# Minibinder mutants against the signal recognition particle 9 kDa protein

The target is the signal recognition particle 9 kDa protein from Neognathae.

Target sequence: MPHYQAWEEFTRAAEKLYLADPMKVRVVLKYRHCDGNLCIKVTDDVACLLYRTDQAQDVKKIEKFHSQLMRLMVSKESRSAAMETD

Starting binder: SLERRVRRLAERYAREGGAYLVVFYENGDIDILSSLRAIRFLRNGGSPEEARRRFARDLRSFQ

Backbone model:
């Protein structure tokens, strides 16, 4: 399971994963009290991509990425249906 | 703090319903499980109750 230290590498890998099959991609956020870490995981049930942080300032970019991924999912399906039939 | 920010985020997702399952554990752990398919279903006019039922398998934790 790839554990990315660089946010940009994580987001690039996650975008590639969802482009392969957007319908299989799930996102999970896990906060663990014992070590004070937030983990974002993206998976298609074969690969699992992971980014971990203990910094409160990272919550905003993680929330934004989650929202952007969801928006891309909706756009890709709509765009795929329209563009591919053209 | 990280915990406070994550808890606030989780509470917002819990209010949105349907596409999310949020678990608040007694020990302070928090899981936010999301279904991209459920979100698309809701945006296309689907109901939150039906989304929760249809996409329940997407809302499972994983290692």
């Amino acid at each position: 399971m790839p554990h990315y230290q660089a946010w940009e590498e994580f987001t690039r890998a996650a975008e590639k994963l969802y482009l392969a099959d957007p319908m299989k991609v799930r996102v999970v956020l896990k906060y663990r009290h014992c070590d004070g870490n937030l983990c974002i995981k993206v998976t298609d049930d074969v690969a699992c991509l992971l980014y971990r942080t203990d910094q409160a300032q990272d919550v905003k970019k993680i929330e934004k990425f989650h929202s952007q991924l969801m928006r891309l999912m909706v756009s890709k399906e709509s765009r795929s249906a329209a563009m591919e039939t053209d | 703090s990280l915990e406070r920010r994550v808890r606030r985020l989780a509470e917002r997702y819990a209010r949105e319903g349907g596409a999310y399952l949020v678990v608040f554990y007694e020990n302070g752990d928090i899981d936010i499980l999301s279904s991209l398919r459920a979100i698309r279903f809701l945006r296309n006019g689907g109901s939150p109750e039906e989304a929760r039922r249809r996409f329940a398998r997407d809302l499972r934790s994983f290692q």

All structures and outcomes here are computed predictions, and experiments might show different effects on binding.

## The paired strands and their surroundings

The first mutant changes binder aspartate 29 to asparagine and isoleucine 32 to valine. Asp29 hydrogen-bonds to the backbone of target His33, while Ile32 pairs backbones with target Leu29 and packs against it. The mutant matches the starting design in silico and is not kept. Both replacements preserve these contacts, probably explaining the tie.

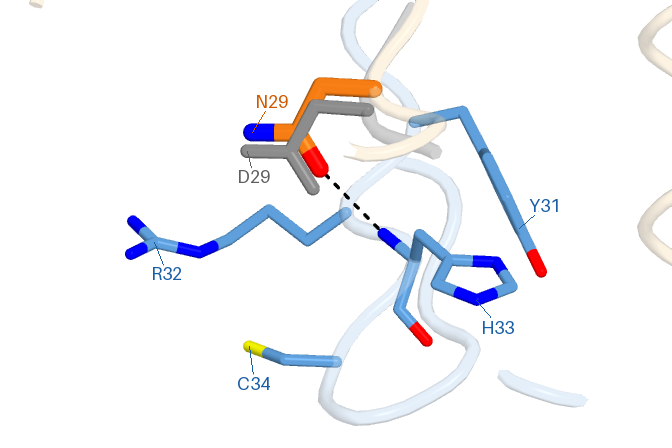
Aspartate 29 to asparagine near target Arg32 and His33, with the old side chain gray, the new one orange and target residues blue. Here and below, any dashes link polar atoms that lie close in one sampled model; the text goes by what most predictions agree on, which may be fewer bonds.

Next come alanine 19 to tyrosine, asparagine 27 to aspartate, serine 34 to valine and leucine 36 to valine. Ala19 has no steady partner, Asn27 grazes target His33, Ser34 hydrogen-bonds to target Val27 and His66, and Leu36 contacts target Val25, Met70 and Met73. This mutant outperforms the start in silico and becomes the working design. On the target, Tyr19 now covers Met70 and Val74, Asp27 engages His33, Val34 packs against Val27, Met70 and Met73, and Val36 meets Met23, Met73, Lys76 and Glu77. Fuller coverage of this nonpolar patch probably helps, though no mutation is tested alone.

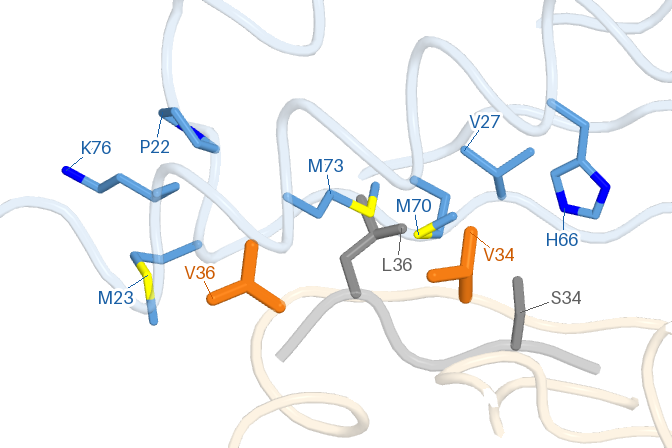
Leucine 36 to valine and serine 34 to valine, with target Met23, Val27, Met70 and Met73.

Leucine 9 to glutamine, aspartate 31 to glutamate and arginine 40 to lysine alter a contact with target Glu63 and salt bridges to target Lys30 and Glu77, respectively. Performance in silico is level, so the working design stays. Gln9 still touches Glu63, Glu31 loses its bridge, and Lys40 bridges to target Glu84 instead. Neither original bridge appears essential.

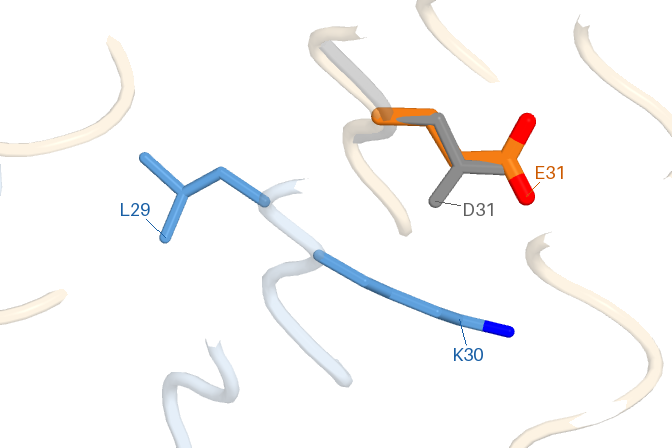
Aspartate 31 to glutamate beside target Leu29 and Lys30.

Another mutant takes aspartate 27 to glycine, isoleucine 30 to glutamine and serine 61 to tyrosine. The old residues use their backbones to bond to target His33, Tyr31 and Lys41, respectively. It ties with the working design in silico and is set aside. Gly27 largely releases His33, Gln30 keeps its pairing and adds a bond to target Arg32, and Tyr61 touches target Thr43 and Cys48. Gains and losses may cancel.

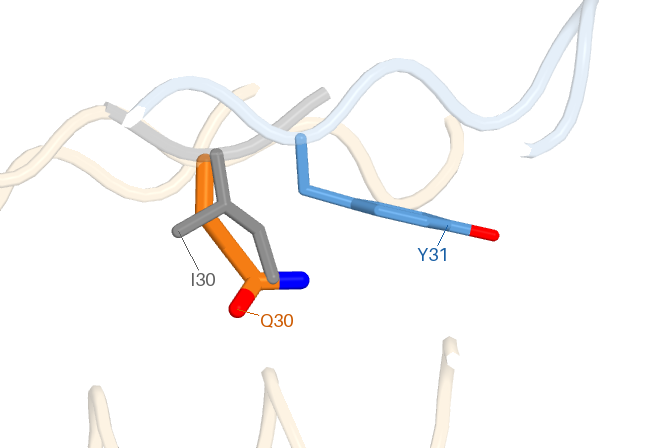
Isoleucine 30 to glutamine beside target Tyr31.

## The charged rim

Arginine 12 to histidine and arginine 40 to tyrosine replace residues that form salt bridges with target Glu63 and Glu77. In silico, the pair outperforms the working design and is carried forward. His12 has no steady contact and Tyr40 packs against Glu77, which hardly explains the gain. It may arise along the strand, where binder Asp29, Ile30 and Asp31 now engage target Arg32.

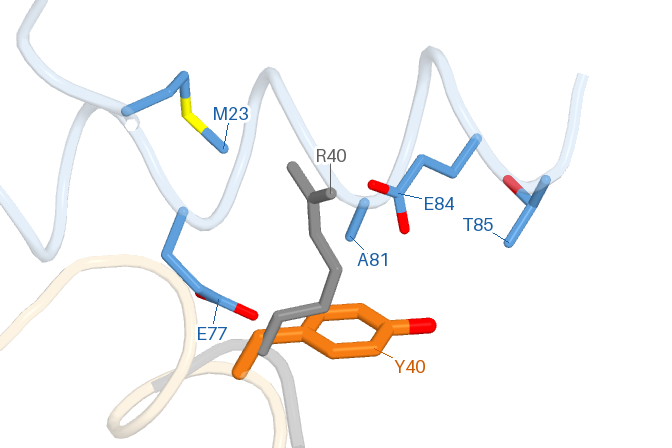
Arginine 40 to tyrosine near target Met23, Glu77 and Glu84.

The next mutations are aspartate 29 to serine, leucine 33 to isoleucine and arginine 43 to lysine. Asp29 and Arg43 form salt bridges with target Arg32 and Glu77, and Leu33 touches target Arg26. The mutant underperforms in silico by a wide margin and is dropped. Ile33 shifts to target Val28, and both bridges disappear, plausibly because serine is uncharged and lysine has less reach than arginine.

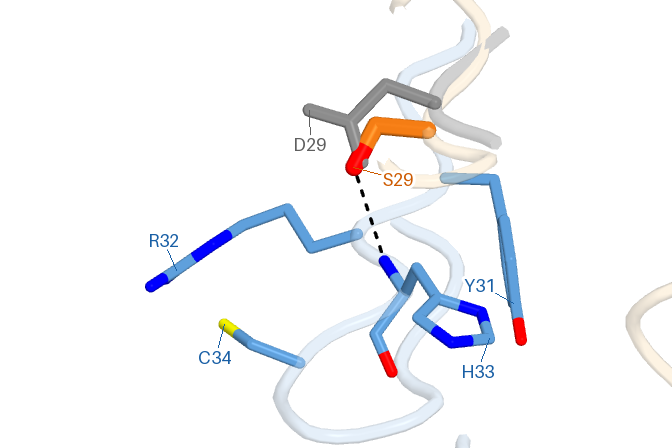
Aspartate 29 to serine near target Arg32 and His33.

Leucine 2 to methionine accompanies aspartate 27 to asparagine, valine 34 to isoleucine and arginine 37 to glutamine. Leu2 nestles among target Tyr31, Asn37, Leu38, Asp54 and Ala56. The others touch target His33, the Met70 patch and, faintly, Met23. This combination underperforms in silico and is not retained. Met2 and Ile34 touch more target residues, and Gln37 bonds to the Met23 backbone. However, Asn27 loosens from His33 and binder Asp29 leaves target Arg32, losses that may outweigh the extra packing.

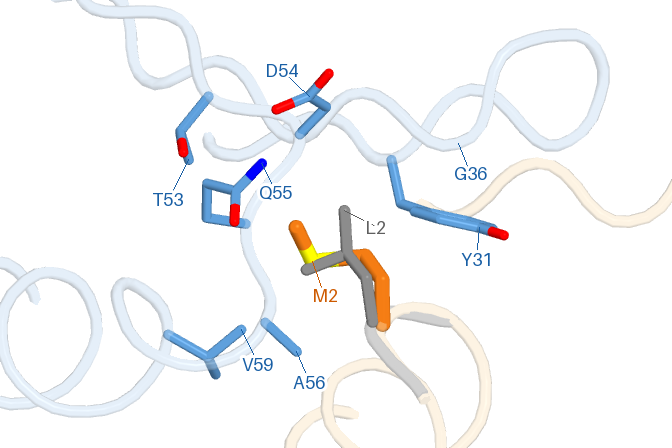
Leucine 2 to methionine among target Tyr31, Asp54, Ala56 and Val59.

A further mutant changes tyrosine 13 to arginine, tyrosine 40 to arginine and serine 47 to threonine. Tyr13 hydrogen-bonds to target Ser67, Tyr40 rests on target Glu77, and Ser47 has no steady partner. It outperforms the working design in silico and replaces it. Arg13 bonds to target His66, Ser67 and the Glu63 backbone, Arg40 restores the Glu77 bridge, and Thr47 stays free of the target. Arginine's reach and hydrogen-bond donors probably suit both sites, but their contributions cannot be separated.

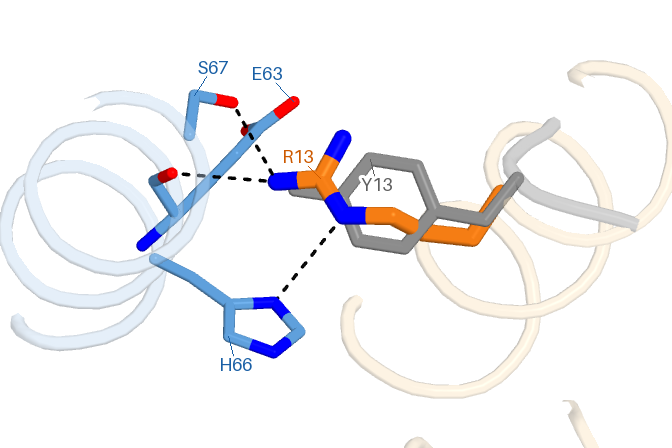
Tyrosine 13 to arginine with target Glu63, His66 and Ser67.

## The Tyr31 pocket and methionine patch of the target

Leucine 2 to asparagine, valine 36 to leucine and arginine 60 to tyrosine affect contacts with the target's Tyr31 pocket, its Met23 and Met73, and its Arg32, respectively. The mutant strongly underperforms in silico, leaving the working design unchanged. Asn2 trades packing for hydrogen bonds to the target backbone, Leu36 adds target Pro22, and Tyr60 loses contact. A polar amide probably fills the pocket poorly, and the binder strand's Arg32 bridges also break.

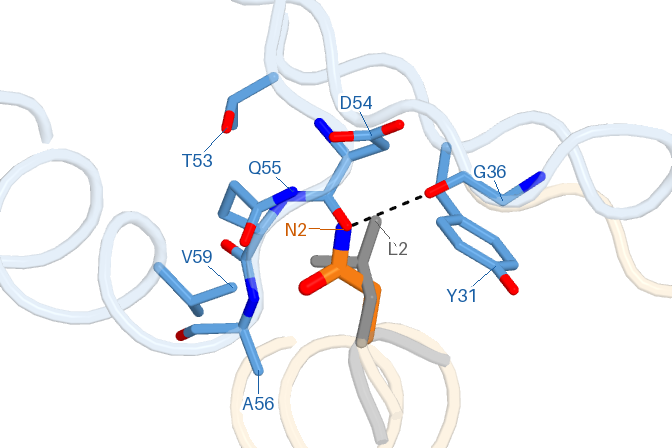
Leucine 2 to asparagine near target Gly36, Asp54 and Ala56.

Leucine 2 to threonine is combined with arginine 13 to asparagine and isoleucine 32 to threonine. These positions occupy the same pocket, bond around target Ser67, and pack against target Leu29 and His66. Here the mutant underperforms markedly in silico and is discarded. Thr2 touches only target Tyr31 and Val59, Asn13 loses the hydrogen bonds, and Thr32 releases His66. The shorter side chains seem unable to span these sites.

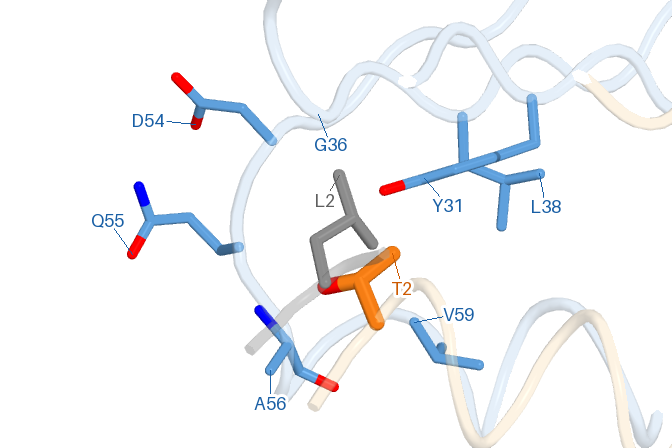
Leucine 2 to threonine near target Tyr31, Leu38 and Val59.

Next are leucine 2 to tyrosine, tyrosine 19 to arginine, isoleucine 32 to methionine and valine 36 to serine. The originals contact the pocket, target Met70 and Val74, target Leu29 and His66, and the surface around target Met73. The set greatly underperforms in silico and is not adopted. Tyr2 leaves target Tyr31 and Leu38, perhaps being too bulky. Arg19 loses Val74, Met32 loses His66, and Ser36 retains only target Met23, suggesting broadly poorer packing.

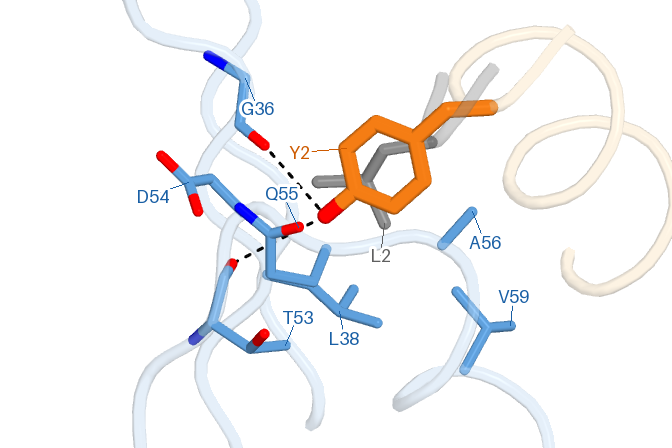
Leucine 2 to tyrosine near target Gly36, Thr53 and Ala56.

Arginine 13 to tyrosine, valine 34 to serine and valine 36 to proline change the residue bonded around target Ser67 and both valines on the methionine patch. In silico this mutant underperforms heavily, and the working design stands. Tyr13 keeps only Ser67, Ser34 gains a bond to target His66 but stops packing on target Val27 and Met73, and Pro36 loses target Lys76 and Glu77. The added bond probably cannot replace the lost packing.

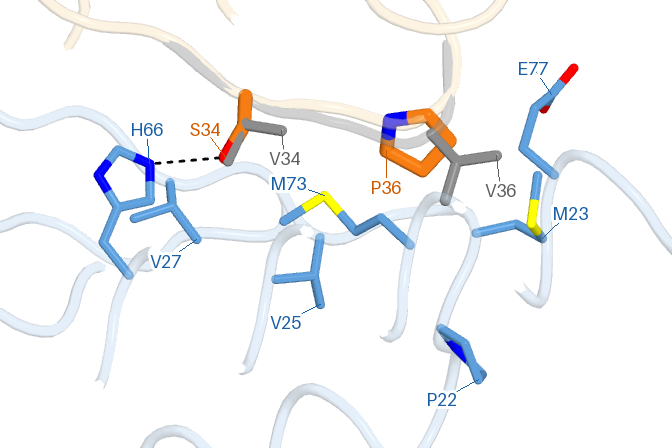
Valine 34 to serine and valine 36 to proline, with target Met23, Val27, His66 and Met73.

## The binder strand and flanking helices

Leucine 9 to arginine, aspartate 29 to valine and isoleucine 32 to phenylalanine replace partners of target Glu63, Arg32 and His33, and Leu29 and His66, respectively. The mutant underperforms severely in silico and is left behind. Arg9 gains a salt bridge and Phe32 keeps its partners, but Val29 can form neither the Arg32 bridge nor the side-chain bond to His33, a likely cost.

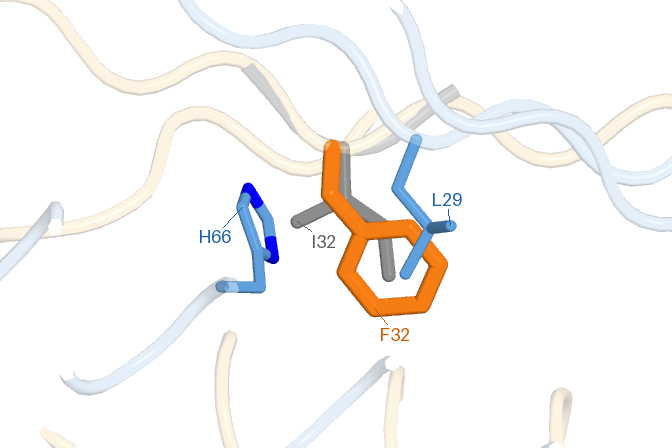
Isoleucine 32 to phenylalanine with target Leu29 and His66.

The following mutant carries valine 34 to alanine, arginine 37 to glutamine, arginine 57 to phenylalanine and aspartate 58 to methionine. Val34 packs on target Val27, Met70 and Met73, Arg37 contacts target Met23, and Arg57 and Asp58 bridge to target Asp45 and Arg26. It underperforms substantially in silico and is not kept. Ala34 packs only on Met70, Gln37 retains just a hydrogen bond, and both bridges vanish. Lost packing and lost charge pairing may both contribute.

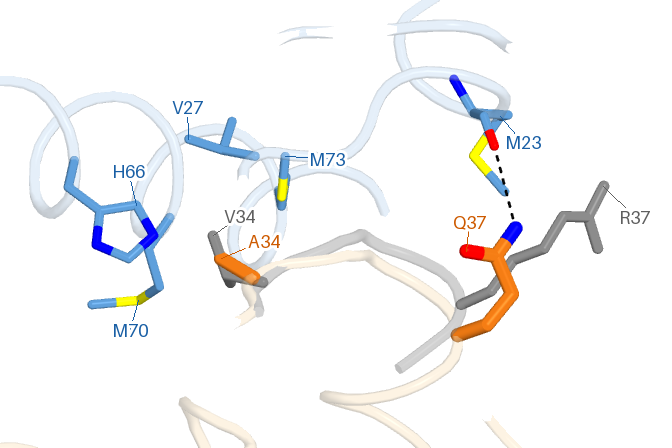
Valine 34 to alanine and arginine 37 to glutamine, with target Met23, Val27, Met70 and Met73.

Arginine 13 to serine comes with tyrosine 19 to serine, glycine 28 to tyrosine and aspartate 58 to histidine. On the target, Arg13 bonds around Ser67, Tyr19 covers Met70 and Val74, Gly28 skims Tyr31 and His33, and Asp58 bridges to Arg26. The mutant underperforms sharply in silico and is dropped. No reliable binding arrangement is predicted, so contacts cannot explain the result, though several interacting side chains are removed at once.

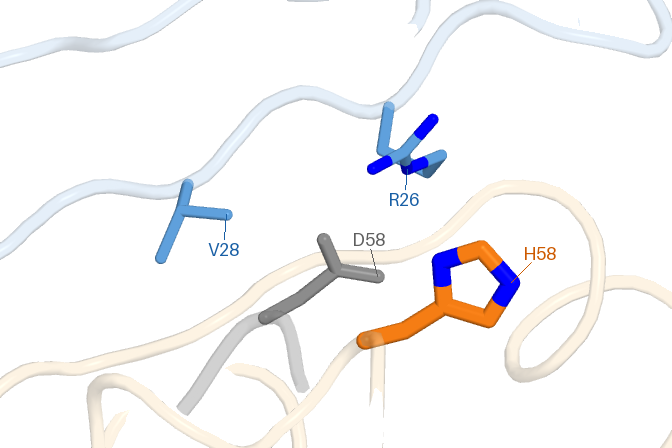
Aspartate 58 to histidine, overlaid on the working design's pose, near target Arg26 and Val28.

Arginine 5 to histidine, arginine 13 to phenylalanine and aspartate 29 to glutamate alter contacts with target Val59, the Ser67 site, and Arg32 and His33. The working design remains, as the mutant underperforms it in silico. His5 adds target Ala56, Phe13 merely packs on target Glu63, and Glu29 switches to target Lys30. Phenylalanine lacks arginine's donors, and side-chain length may matter alongside charge at position 29.

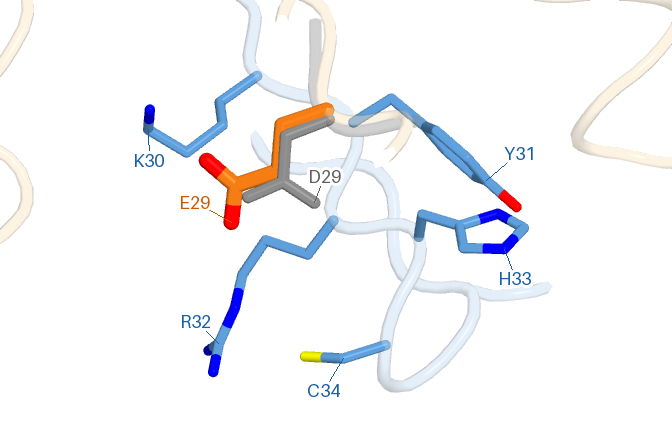
Aspartate 29 to glutamate near target Lys30, Arg32 and His33.

Valine 6 to proline joins leucine 9 to phenylalanine, isoleucine 30 to leucine and leucine 33 to arginine. On the target, Val6 touches Tyr31 and Leu38, Leu9 touches Glu63, Ile30 bonds to Tyr31 and Arg32, and Leu33 rests on Arg26. This mutant underperforms by far in silico and is discarded. The complex is too uncertain to assign contacts. Proline may disrupt the binder's first helix, and Arg33 may repel target Arg26.

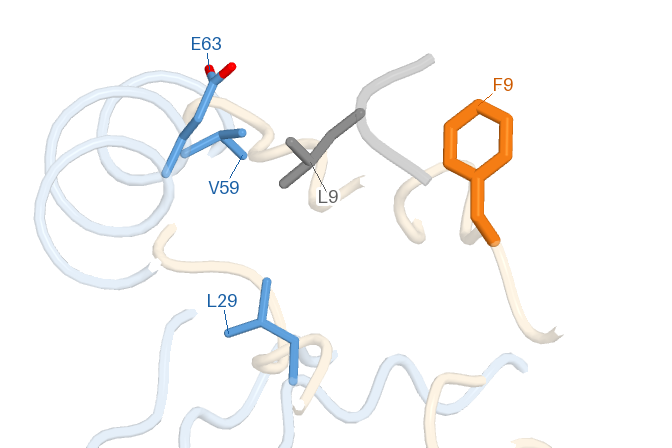
Leucine 9 to phenylalanine, overlaid on the working design's pose, near target Leu29, Val59 and Glu63.

## The complete interface

The best design carries His12, Arg13, Tyr19, Asp27, Val34, Val36 and Thr47, with Arg40 restored. It far outperforms the start in silico, and its interface is confidently predicted.

Final binder: SLERRVRRLAEHRAREGGYYLVVFYEDGDIDILVSVRAIRFLRNGGTPEEARRRFARDLRSFQ

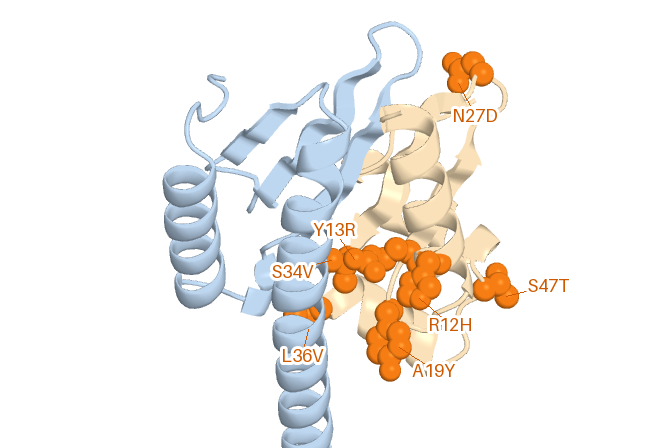
The final complex, with the target pale blue, the binder pale orange and side chains that differ from the start as orange spheres.

Because mutations come in groups, individual preferences are inferred. The predictions favor a strand whose positions 30, 32 and 34 pair with target Tyr31, Leu29 and Val27. Nonpolar packing surrounds it: binder Leu2 and Val6 at target Tyr31 and Leu38, binder Ile32 at target Leu29, and binder Tyr19, Val34 and Val36 over the target's methionine patch. Among polar contacts, they favor Arg13 bonding around target Ser67, Asp29 and Asp31 facing target Arg32, Asp58 facing target Arg26, and Arg43 at target Glu77, while position 40 tolerates several side chains.

The predictions disfavor replacing Leu2, shrinking Val34, placing serine or proline at 36, and giving up Arg13 or the Arg32 salt bridges. Extra contacts elsewhere do not appear to make up for those losses.